Client: A phenylalanine on a helix stands out at the site on my target, an S4-like RNA-binding protein from Mycoplasmatota, possibly just one domain of it.

The target sequence is: MNNVVLIDGNSITLGQFLKLTKIISTGGQAKFFIETNNIKINNNVVNGRNTKIFSGDVVWINNKAYFVKN

My starting antibody Fv is: VH: EVQLVESGGGLVQPGGSLRLSCAASGFTVYSSFIHWVRQAPGKGLEWVARILPRLGRIRYADSVKGRFTISADTSKNTAYLQMNSLRAEDTAVYYCAKYNEVGLRFSSLVWGQGTLVTVSS VL: DIQMTQSPSSLSASVGDRVTITCRASQDIYDDGENDLAWYQQKPGKAPKLLIYWADNLESGVPSRFSGSGSGTDFTLTISSLQPEDFATYYCQQNYDTTLTFGQGTKVEIK

Here is the predicted structure of the unmutated complex.
């Protein structure tokens, strides 16, 4: 099962998602990553690290899909 | 070695136009944040604009919005600042700078040598 | 907009003196383990030179007499024993958001 991301509760932030998936090592790297990569949640462009991701969402990072579940 | 070389500065009348160039070597402009920062004579540093060419992401300072346009020609590894409707207060040394990072985190700027723009009658 | 306020605007000092320059951000610039603040030195006719990034990380090749400290909104650049080549203007700069701002500068002059 590729690219399924399990979260605690109903939501996490984009910054937390990037850290959870080990795309970034620290939350402080989120700003650089978001500014230098294409990220969409479902079909919407993100507003920054505090954007909420809910269970059932699909996160796209540079044409790679991540399926969020709780 | 990372280098940035600004050119195109000079004397221009109020209301005139000028285009600055920032020729880069040792890194790829396409994949980098390139900034313009200016310094009026005897004054501090003021951020002007930035571009990330790969994603087409551009931001301007409020003081220059609508008058200045930042761009890049990735085949020449060069960024540009098109300055229109110039005013006396635009007189400054204009630096281009590369946004640097350590790991996946922004750290600082790497600077060119600057080019002088004088807006005077 | 994050405003950066430096203090003092100028100071006079002698070789060997300890020099302290402060920088205050209009909001907290701490970001998950690091403060997004850099210090630059600028000499007349030259581009700024990086001294310190992330508030307290000394850039490679910068003398160890330079140090940075502080967190959140209040930051300090210290020169422990001023040298003749340290007479310059010093700027702090935030990179917490993508619209960089600089302090007004602090000119360090020989007494």
């Amino acid at each position: 099962m590729n690219n399924v991301v399990l979260i605690d509760g109903n939501s996490i932030t984009l910054g937390q998602f990037l850290k959870l998936t080990k795309i970034i090592s620290t939350g402080g790297q989120a700003k650089f990553f978001i500014e230098t990569n294409n990220i969409k949640i479902n079909n919407n462009v993100v507003n920054g690290r505090n954007t909420k991701i809910f269970s059932g969402d699909v996160v796209w990072i540079n044409n790679k899909a991540y399926f969020v579940k709780n | 070695e990372v280098q940035l070389v600004e050119s195109g500065g000079g004397l221009v009348q109020p209301g005139g136009s000028l285009r600055l160039s920032c020729a880069a070597s040792g890194f790829t402009v396409y994949s980098s944040f390139i900034h313009w920062v200016r310094q009026a004579p005897g004054k501090g540093l003021e951020w002007v604009a930035r571009i990330l060419p790969r994603l087409g992401r551009i931001r301007y300072a409020d003081s220059v919005k609508g008058r200045f346009t930042i761009s890049a020609d990735t085949s020449k590894n060069t960024a540009y600042l098109q300055m229109n409707s110039l005013r006396a207060e635009d007189t400054a040394v204009y630096y281009c700078a590369k946004y640097n990072e350590v790991g996946l985190r922004f750290s600082s700027l790497v600077w060119g040598q600057g080019t002088l723009v004088t807006v005077s009658s | 907009d994050i405003q950066m306020t430096q203090s003092p605007s100028s100071l006079s000092a002698s070789v060997g003196d300890r020099v302290t320059i402060t920088c205050r951000a209009s909001q907290d610039i701490y970001d998950d383990g690091e403060n997004d603040l850099a210090w630059y030195q600028q000499k007349p006719g030259k581009a700024p030179k990086l001294l310190i990034y992330w508030a307290d990380n000394l850039e490679s090749g910068v003398p160890s007499r330079f140090s940075g400290s502080g967190s959140g909104t209040d930051f300090t650049l210290t020169i422990s024993s001023l040298q003749p080549e340290d007479f310059a203007t010093y700027y702090c700069q935030q990179n917490y958001d993508t619209t960089l701002t600089f302090g007004q500068g602090t000119k360090v002059e020989i007494k």

Consultant: All structures and binding effects here are computed, not measured in a laboratory. HC and LC mark the binder's heavy and light chains, each numbered sequentially. Each round is compared with the reference, the best design so far. Initially that is your Fv, which has no reliable modelled pose.

Client: Would HC Leu52→Ile, HC Phe106→His and LC Asp36→Ser hurt the binder's grip?

Consultant: Yes, they are predicted to weaken it, so we keep the start. These swaps sit in CDR-H2, CDR-H3 and CDR-L1. Neither design settles into a dependable pose, so contacts cannot explain the difference.

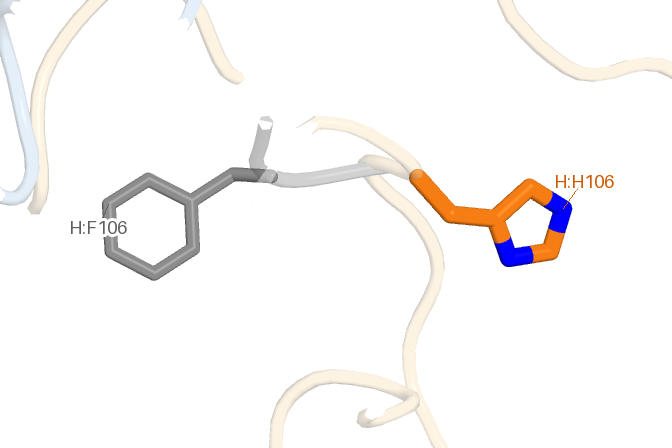
HC Phe106→His, with the old binder overlaid on the new pose and no target residue close enough to draw; close-ups show old side chains gray, new ones orange and target residues blue. Each close-up shows one of several predicted models, with close polar atoms joined by dashes; only those that persist from model to model count as bonds in the text.

Client: Are HC Ile34→Val and HC Gly103→Asp expected to increase affinity?

Consultant: Yes, an increase is expected, and this becomes the reference. A credible pose appears, with HC Asp103 in CDR-H3 hydrogen bonding through its backbone to target Gln29. HC Val34 in CDR-H1 makes no lasting contact. Replacing a flexible glycine may steady the loop, but neither swap can take sole credit.

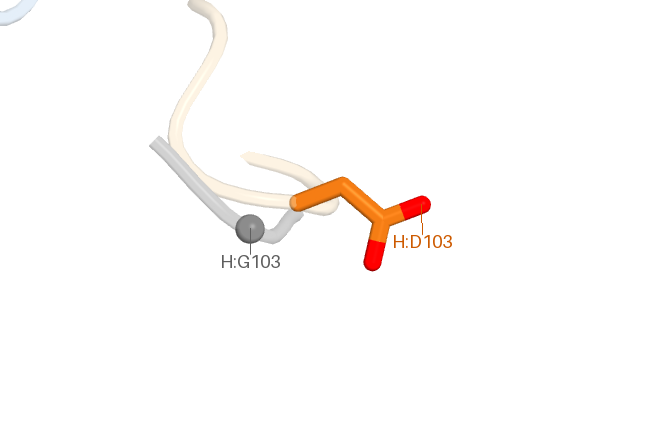
HC Gly103→Asp, with no target residue near enough to draw.

Client: Before I order HC Arg57→Phe, HC Leu104→Phe and LC Tyr96→Arg, do they hurt binding?

Consultant: Yes, predicted binding suffers badly, and the pose becomes unreliable. In the reference, HC Arg57 hydrogen bonds to the backbone of target Ile34, Glu35 and Asn37, which a phenylalanine side chain cannot do. HC Leu104 rests against target Gln29 and Phe32, and the LC Tyr96 backbone bonds to target Lys31. Arginine there might also repel that lysine.

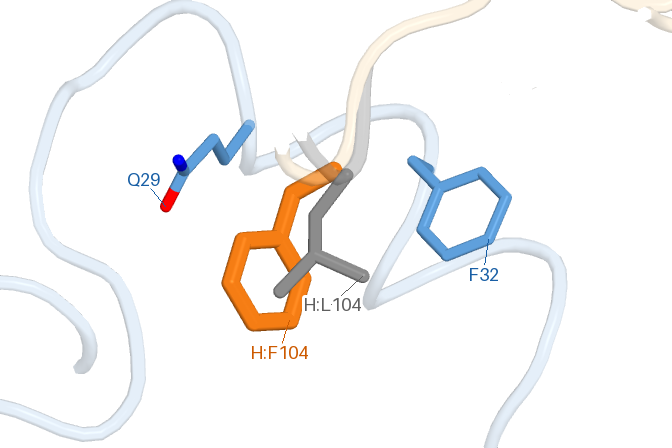
HC Leu104→Phe, overlaid on the earlier pose beside target Gln29 and Phe32.

Client: Compared with the reference, do HC Arg50→His and HC Leu55→Tyr improve binding?

Consultant: No, modelled binding declines sharply, leaving no trustworthy pose. Both lie in CDR-H2, where HC Arg50 grazes target Glu35 and HC Leu55 nestles against target Thr36 and Asn37. Histidine gives up reach and most of the positive charge, while tyrosine may be too bulky.

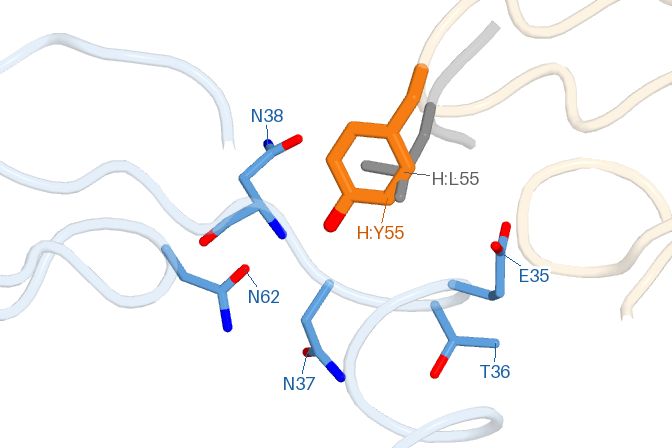
HC Leu55→Tyr, overlaid on the earlier pose near target Glu35, Thr36 and Asn37.

Client: Is the variant with HC Leu55→Val, HC Arg57→Ile and HC Asp103→Asn an improvement?

Consultant: No, it is a large predicted step backward, without a settled pose. Isoleucine cannot supply HC Arg57's hydrogen bonds, and valine may fall short of target Thr36 and Asn37. Asparagine could in principle keep the backbone bond to target Gln29, so I suspect the CDR-H2 swaps more.

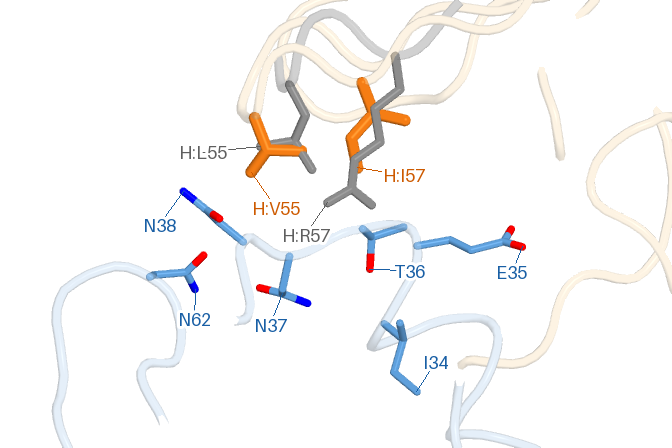
HC Leu55→Val and HC Arg57→Ile, near target Ile34 through Asn38.

Client: Would HC Leu104→Asp, LC Asn95→Lys and LC Thr98→Ala loosen the grip?

Consultant: Yes, severely in the model, and the pose is no longer dependable. Aspartate puts a charge where leucine meets the ring of target Phe32. In CDR-L3, lysine adds positive charge where LC Asn95 brushes target Lys31, and alanine trims a side chain that touches target Glu35. Any of these could contribute.

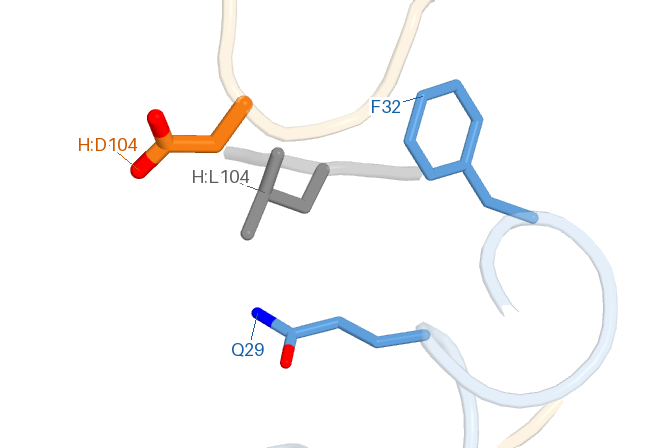
HC Leu104→Asp, overlaid on the earlier pose beside target Gln29 and Phe32.

Client: Should I expect higher affinity from HC Phe106→Pro and LC Tyr30→Asp?

Consultant: No, a decrease is expected. HC Phe106 touches target Phe32 and Glu35, whereas proline keeps only Phe32. HC Phe33 and HC Tyr99 move against that ring as HC Leu104 leaves it. LC position 30 has no stable contact either way, so the contacts don't show which swap is costly.

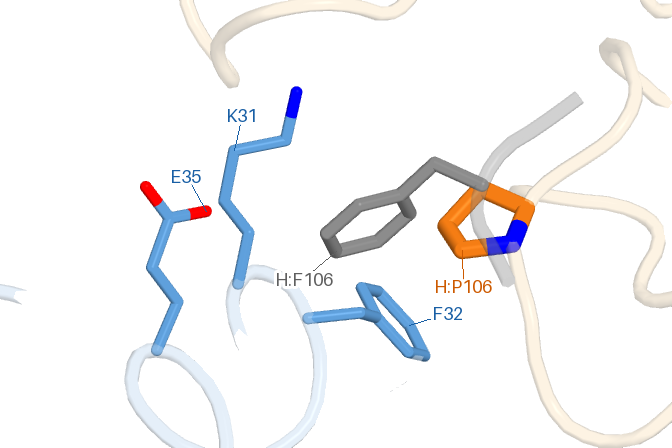
HC Phe106→Pro, with target Lys31, Phe32 and Glu35.

Client: If I order HC Leu104→Gln, HC Arg105→Phe and LC Tyr96→Phe, does binding suffer?

Consultant: Yes, it is predicted to, and the pose turns uncertain. Glutamine makes the contact with target Phe32 more polar, and a rigid ring replaces HC Arg105 against target Gly28. LC Tyr96 bonds to target Lys31 through its backbone, so losing its hydroxyl is a less obvious cause.

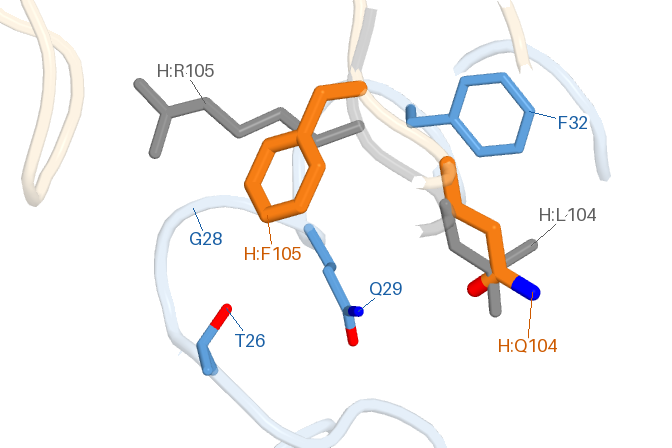
HC Arg105→Phe and HC Leu104→Gln, near target Gly28, Gln29 and Phe32.

Client: Against the reference, is binding better with HC Arg105→Thr, LC Asp31→Ala and LC Asp36→Leu?

Consultant: No, computed binding falls steeply, and no convincing pose remains. In CDR-L1, LC Asp31 forms salt bridges with target Lys31 and Arg49, and LC Asp36 with that same lysine. Neutralizing both plausibly costs this positive patch its partners, though shortening HC Arg105 beside target Gly28 may also matter.

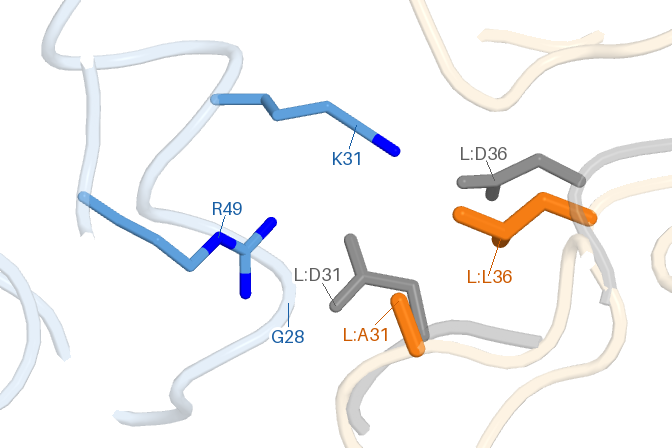
LC Asp31→Ala and LC Asp36→Leu, overlaid on the earlier pose near target Gly28, Lys31 and Arg49.

Client: Are HC Arg57→Lys, HC Leu104→Gly and LC Asn57→Ser an improvement?

Consultant: No, they are a predicted step backward. Lysine, also a positive hydrogen bond donor, keeps the bonds to the backbone of target Ile34, Glu35 and Asn37. LC position 57 in CDR-L2 has no steady contact before or after. Glycine only skims target Gln29 and Phe32, making the lost leucine packing the likeliest cause.

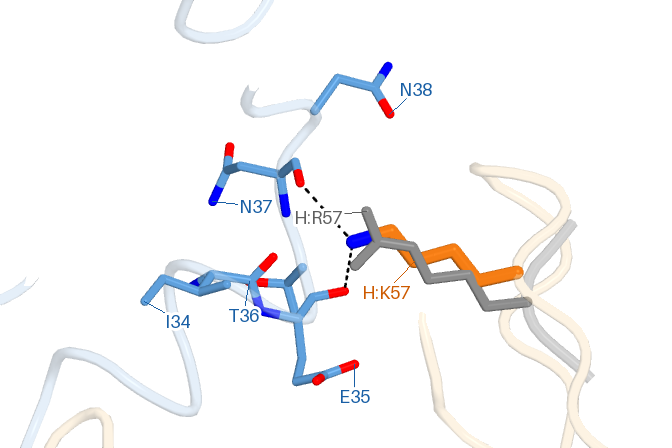
HC Arg57→Lys, beside target Ile34, Glu35 and Asn37.

Client: Would HC Leu52→Gly and LC Asp32→Ile hurt the grip?

Consultant: Yes, the model weakens it greatly and finds no reliable pose. Glycine removes the side chain lying against target Thr36. LC Asp32 fits against target Gly27 and Gly28 and hydrogen bonds to their backbone. Isoleucine cannot make those side-chain bonds, and its branching may fit poorly, but the two effects cannot be separated.

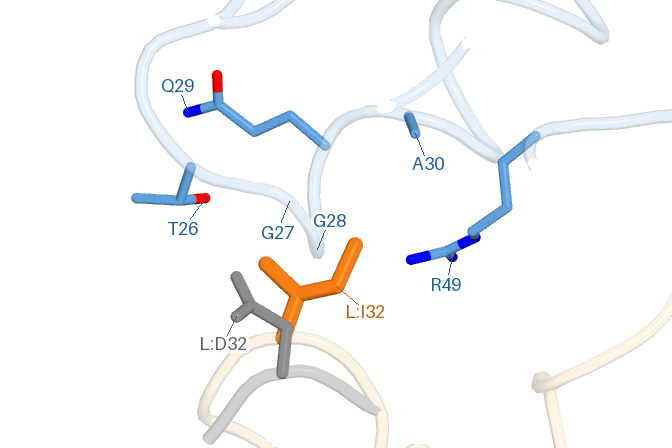
LC Asp32→Ile, overlaid on the earlier pose near target Gly27, Gly28 and Arg49.

Client: Are HC Val102→Ile, HC Phe106→Pro and LC Thr99→Pro expected to raise affinity?

Consultant: Yes, a rise is expected, and all three enter the reference. Proline again keeps target Phe32 and gives up Glu35, with HC Phe33 and HC Tyr99 replacing HC Leu104 at the ring. Now HC Arg50 also gains a salt bridge to target Glu35, while LC Thr98 loses touch with it. HC Ile102 and LC Pro99 make no steady contact but may shape their loops. Since HC Pro106 also appears in a weaker variant, its companions seem to matter.

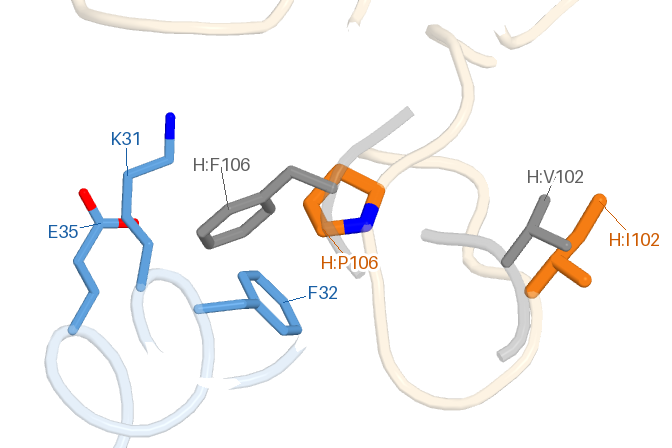
HC Phe106→Pro and HC Val102→Ile, with target Lys31, Phe32 and Glu35.

Client: Before HC Ser32→His, HC Pro53→Ala and LC Asp32→Tyr go on the order sheet, do they hurt binding?

Consultant: No, they are predicted to help, and this is the new reference. LC Tyr32 gives up aspartate's hydrogen bonds but lies against target Gly27, Gly28 and Arg49; glycines leave room for a flat ring. HC Arg105 gains a bond to the target Gly28 backbone and packing against Gln29. Neither HC swap contacts the target steadily, though either could act indirectly.

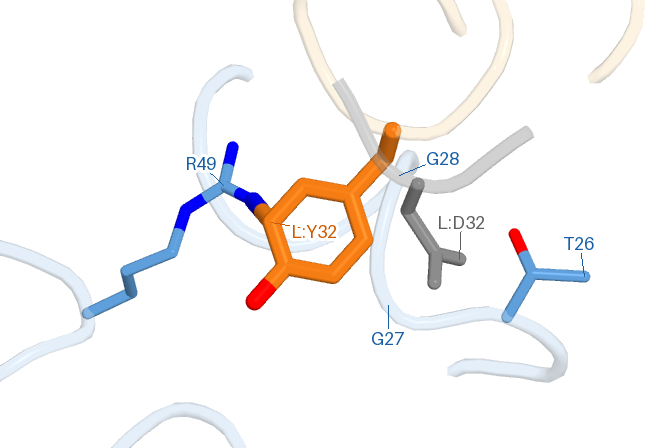
LC Asp32→Tyr, with target Gly27, Gly28 and Arg49.

Client: Compared with that reference, do HC Ser31→Thr and LC Tyr32→Asp improve binding?

Consultant: No, predicted binding is on a par, so the reference stays. Aspartate regains its bonds to the target Gly27 and Gly28 backbone, while the ring's contact with target Arg49 and HC Arg105's new contacts disappear. HC position 31 stays off the interface. The arrangements seem to trade evenly, so tyrosine alone may not explain the previous gain.

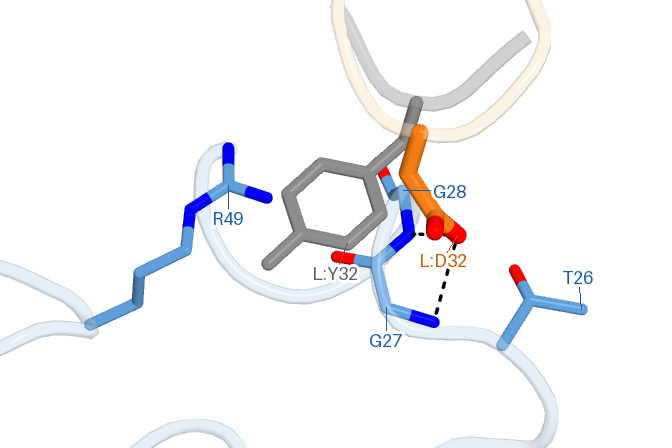
LC Tyr32→Asp, with target Gly27, Gly28 and Arg49.

Client: Is the variant with HC Asp103→Ile, LC Tyr32→Ser and LC Tyr96→Ala an improvement?

Consultant: No, it is a step backward in the model. HC Ile103 keeps the backbone bond to target Gln29, so that bond doesn't require aspartate. LC Ser32 bonds to the target Gly28 backbone but loses the ring's packing, and HC Arg105 loses its added contacts. LC Ala96 merely brushes target Lys31. Shrinking both tyrosines probably thins the interface.

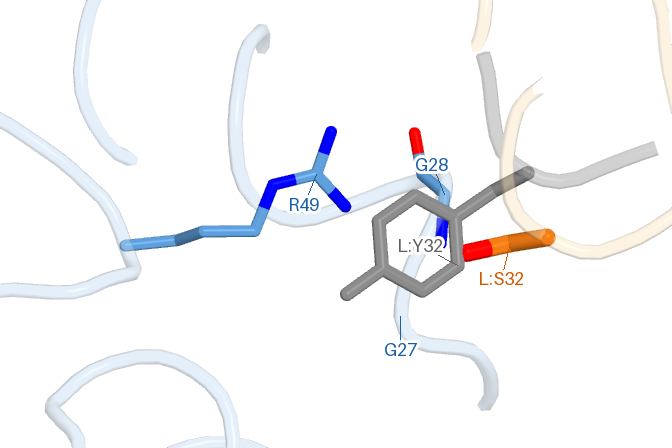
LC Tyr32→Ser, with target Gly27, Gly28 and Arg49.

Client: Would HC Leu55→Ile, HC Pro106→Gly and LC Tyr32→Gln weaken the grip?

Consultant: Yes, by a large predicted margin. Isoleucine still meets target Thr36 and Asn37. Glutamine keeps target Gly27 and Arg49 but loses Gly28, and HC Gly106 hardly reaches target Phe32. A new backbone bond from LC Asn95 to target Lys31 doesn't compensate. Lost packing and a floppier CDR-H3 are plausible causes.

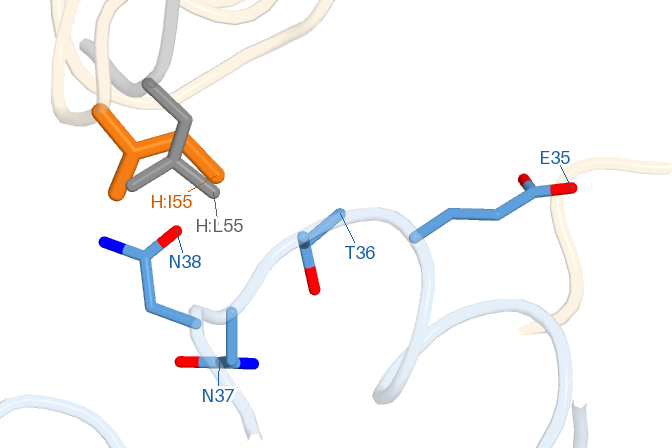
HC Leu55→Ile, near target Thr36 and Asn37.

Client: Are HC Ser31→Thr, HC Ser107→Ala and LC Tyr32→Asp expected to increase affinity?

Consultant: No, essentially no change is expected, and the reference stands. Aspartate again bonds to the backbone of target Gly27 and Gly28, at the cost of the Arg49 packing and HC Arg105's added contacts. HC Ser107→Ala, the only difference from the earlier pair, has no steady contact and appears neutral.

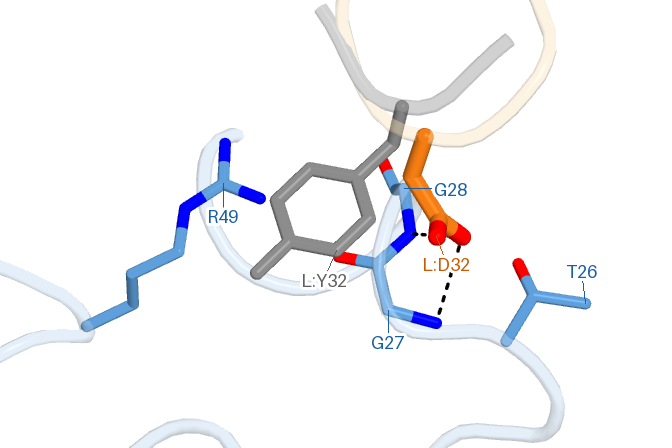
LC Tyr32→Asp in this three-swap variant, with target Gly27, Gly28 and Arg49.

Client: Which design comes out best overall?

Consultant: The current reference, predicted to bind far better than the start, with moderate confidence in its interface. It carries HC Ser32→His, Ile34→Val, Pro53→Ala, Val102→Ile, Gly103→Asp and Phe106→Pro, plus LC Asp32→Tyr and Thr99→Pro.

Its sequence is: VH: EVQLVESGGGLVQPGGSLRLSCAASGFTVYSHFVHWVRQAPGKGLEWVARILARLGRIRYADSVKGRFTISADTSKNTAYLQMNSLRAEDTAVYYCAKYNEIDLRPSSLVWGQGTLVTVSS VL: DIQMTQSPSSLSASVGDRVTITCRASQDIYDYGENDLAWYQQKPGKAPKLLIYWADNLESGVPSRFSGSGSGTDFTLTISSLQPEDFATYYCQQNYDTPLTFGQGTKVEIK

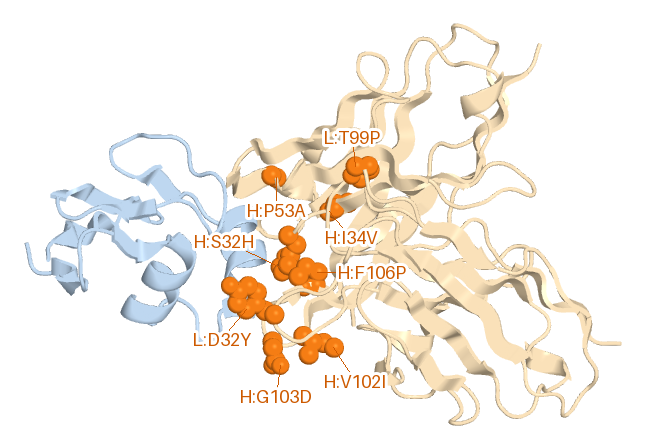
The final complex, with the target pale blue, the binder pale orange and side chains that differ from the start as orange spheres.

Client: So what does this target want from a binder?

Consultant: The predictions favor surrounding target Phe32 with rings and side-chain packing, from HC Phe33, Tyr99, Glu101 and Pro106. Nearby, HC Leu104 covers target Gln29, and the HC Asp103 backbone bonds to it. Around target Thr36 and Asn37, they favor leucines at HC 52 and 55, with positive donors at HC 54 and 57 reaching the target backbone.

Opposite charges pair HC Arg50 with target Glu35, and LC Asp31 with target Arg49. The target's glycines suit tyrosine or aspartate at LC 32, with HC Arg105 alongside, while LC Tyr96 holds target Lys31 through its backbone.

Because the swaps come in groups, the cautions are inferences. The predictions argue against glycine at HC 52, 104 or 106, nonpolar residues at HC 57, and stripping the CDR-L1 aspartates that face target Lys31 and Arg49.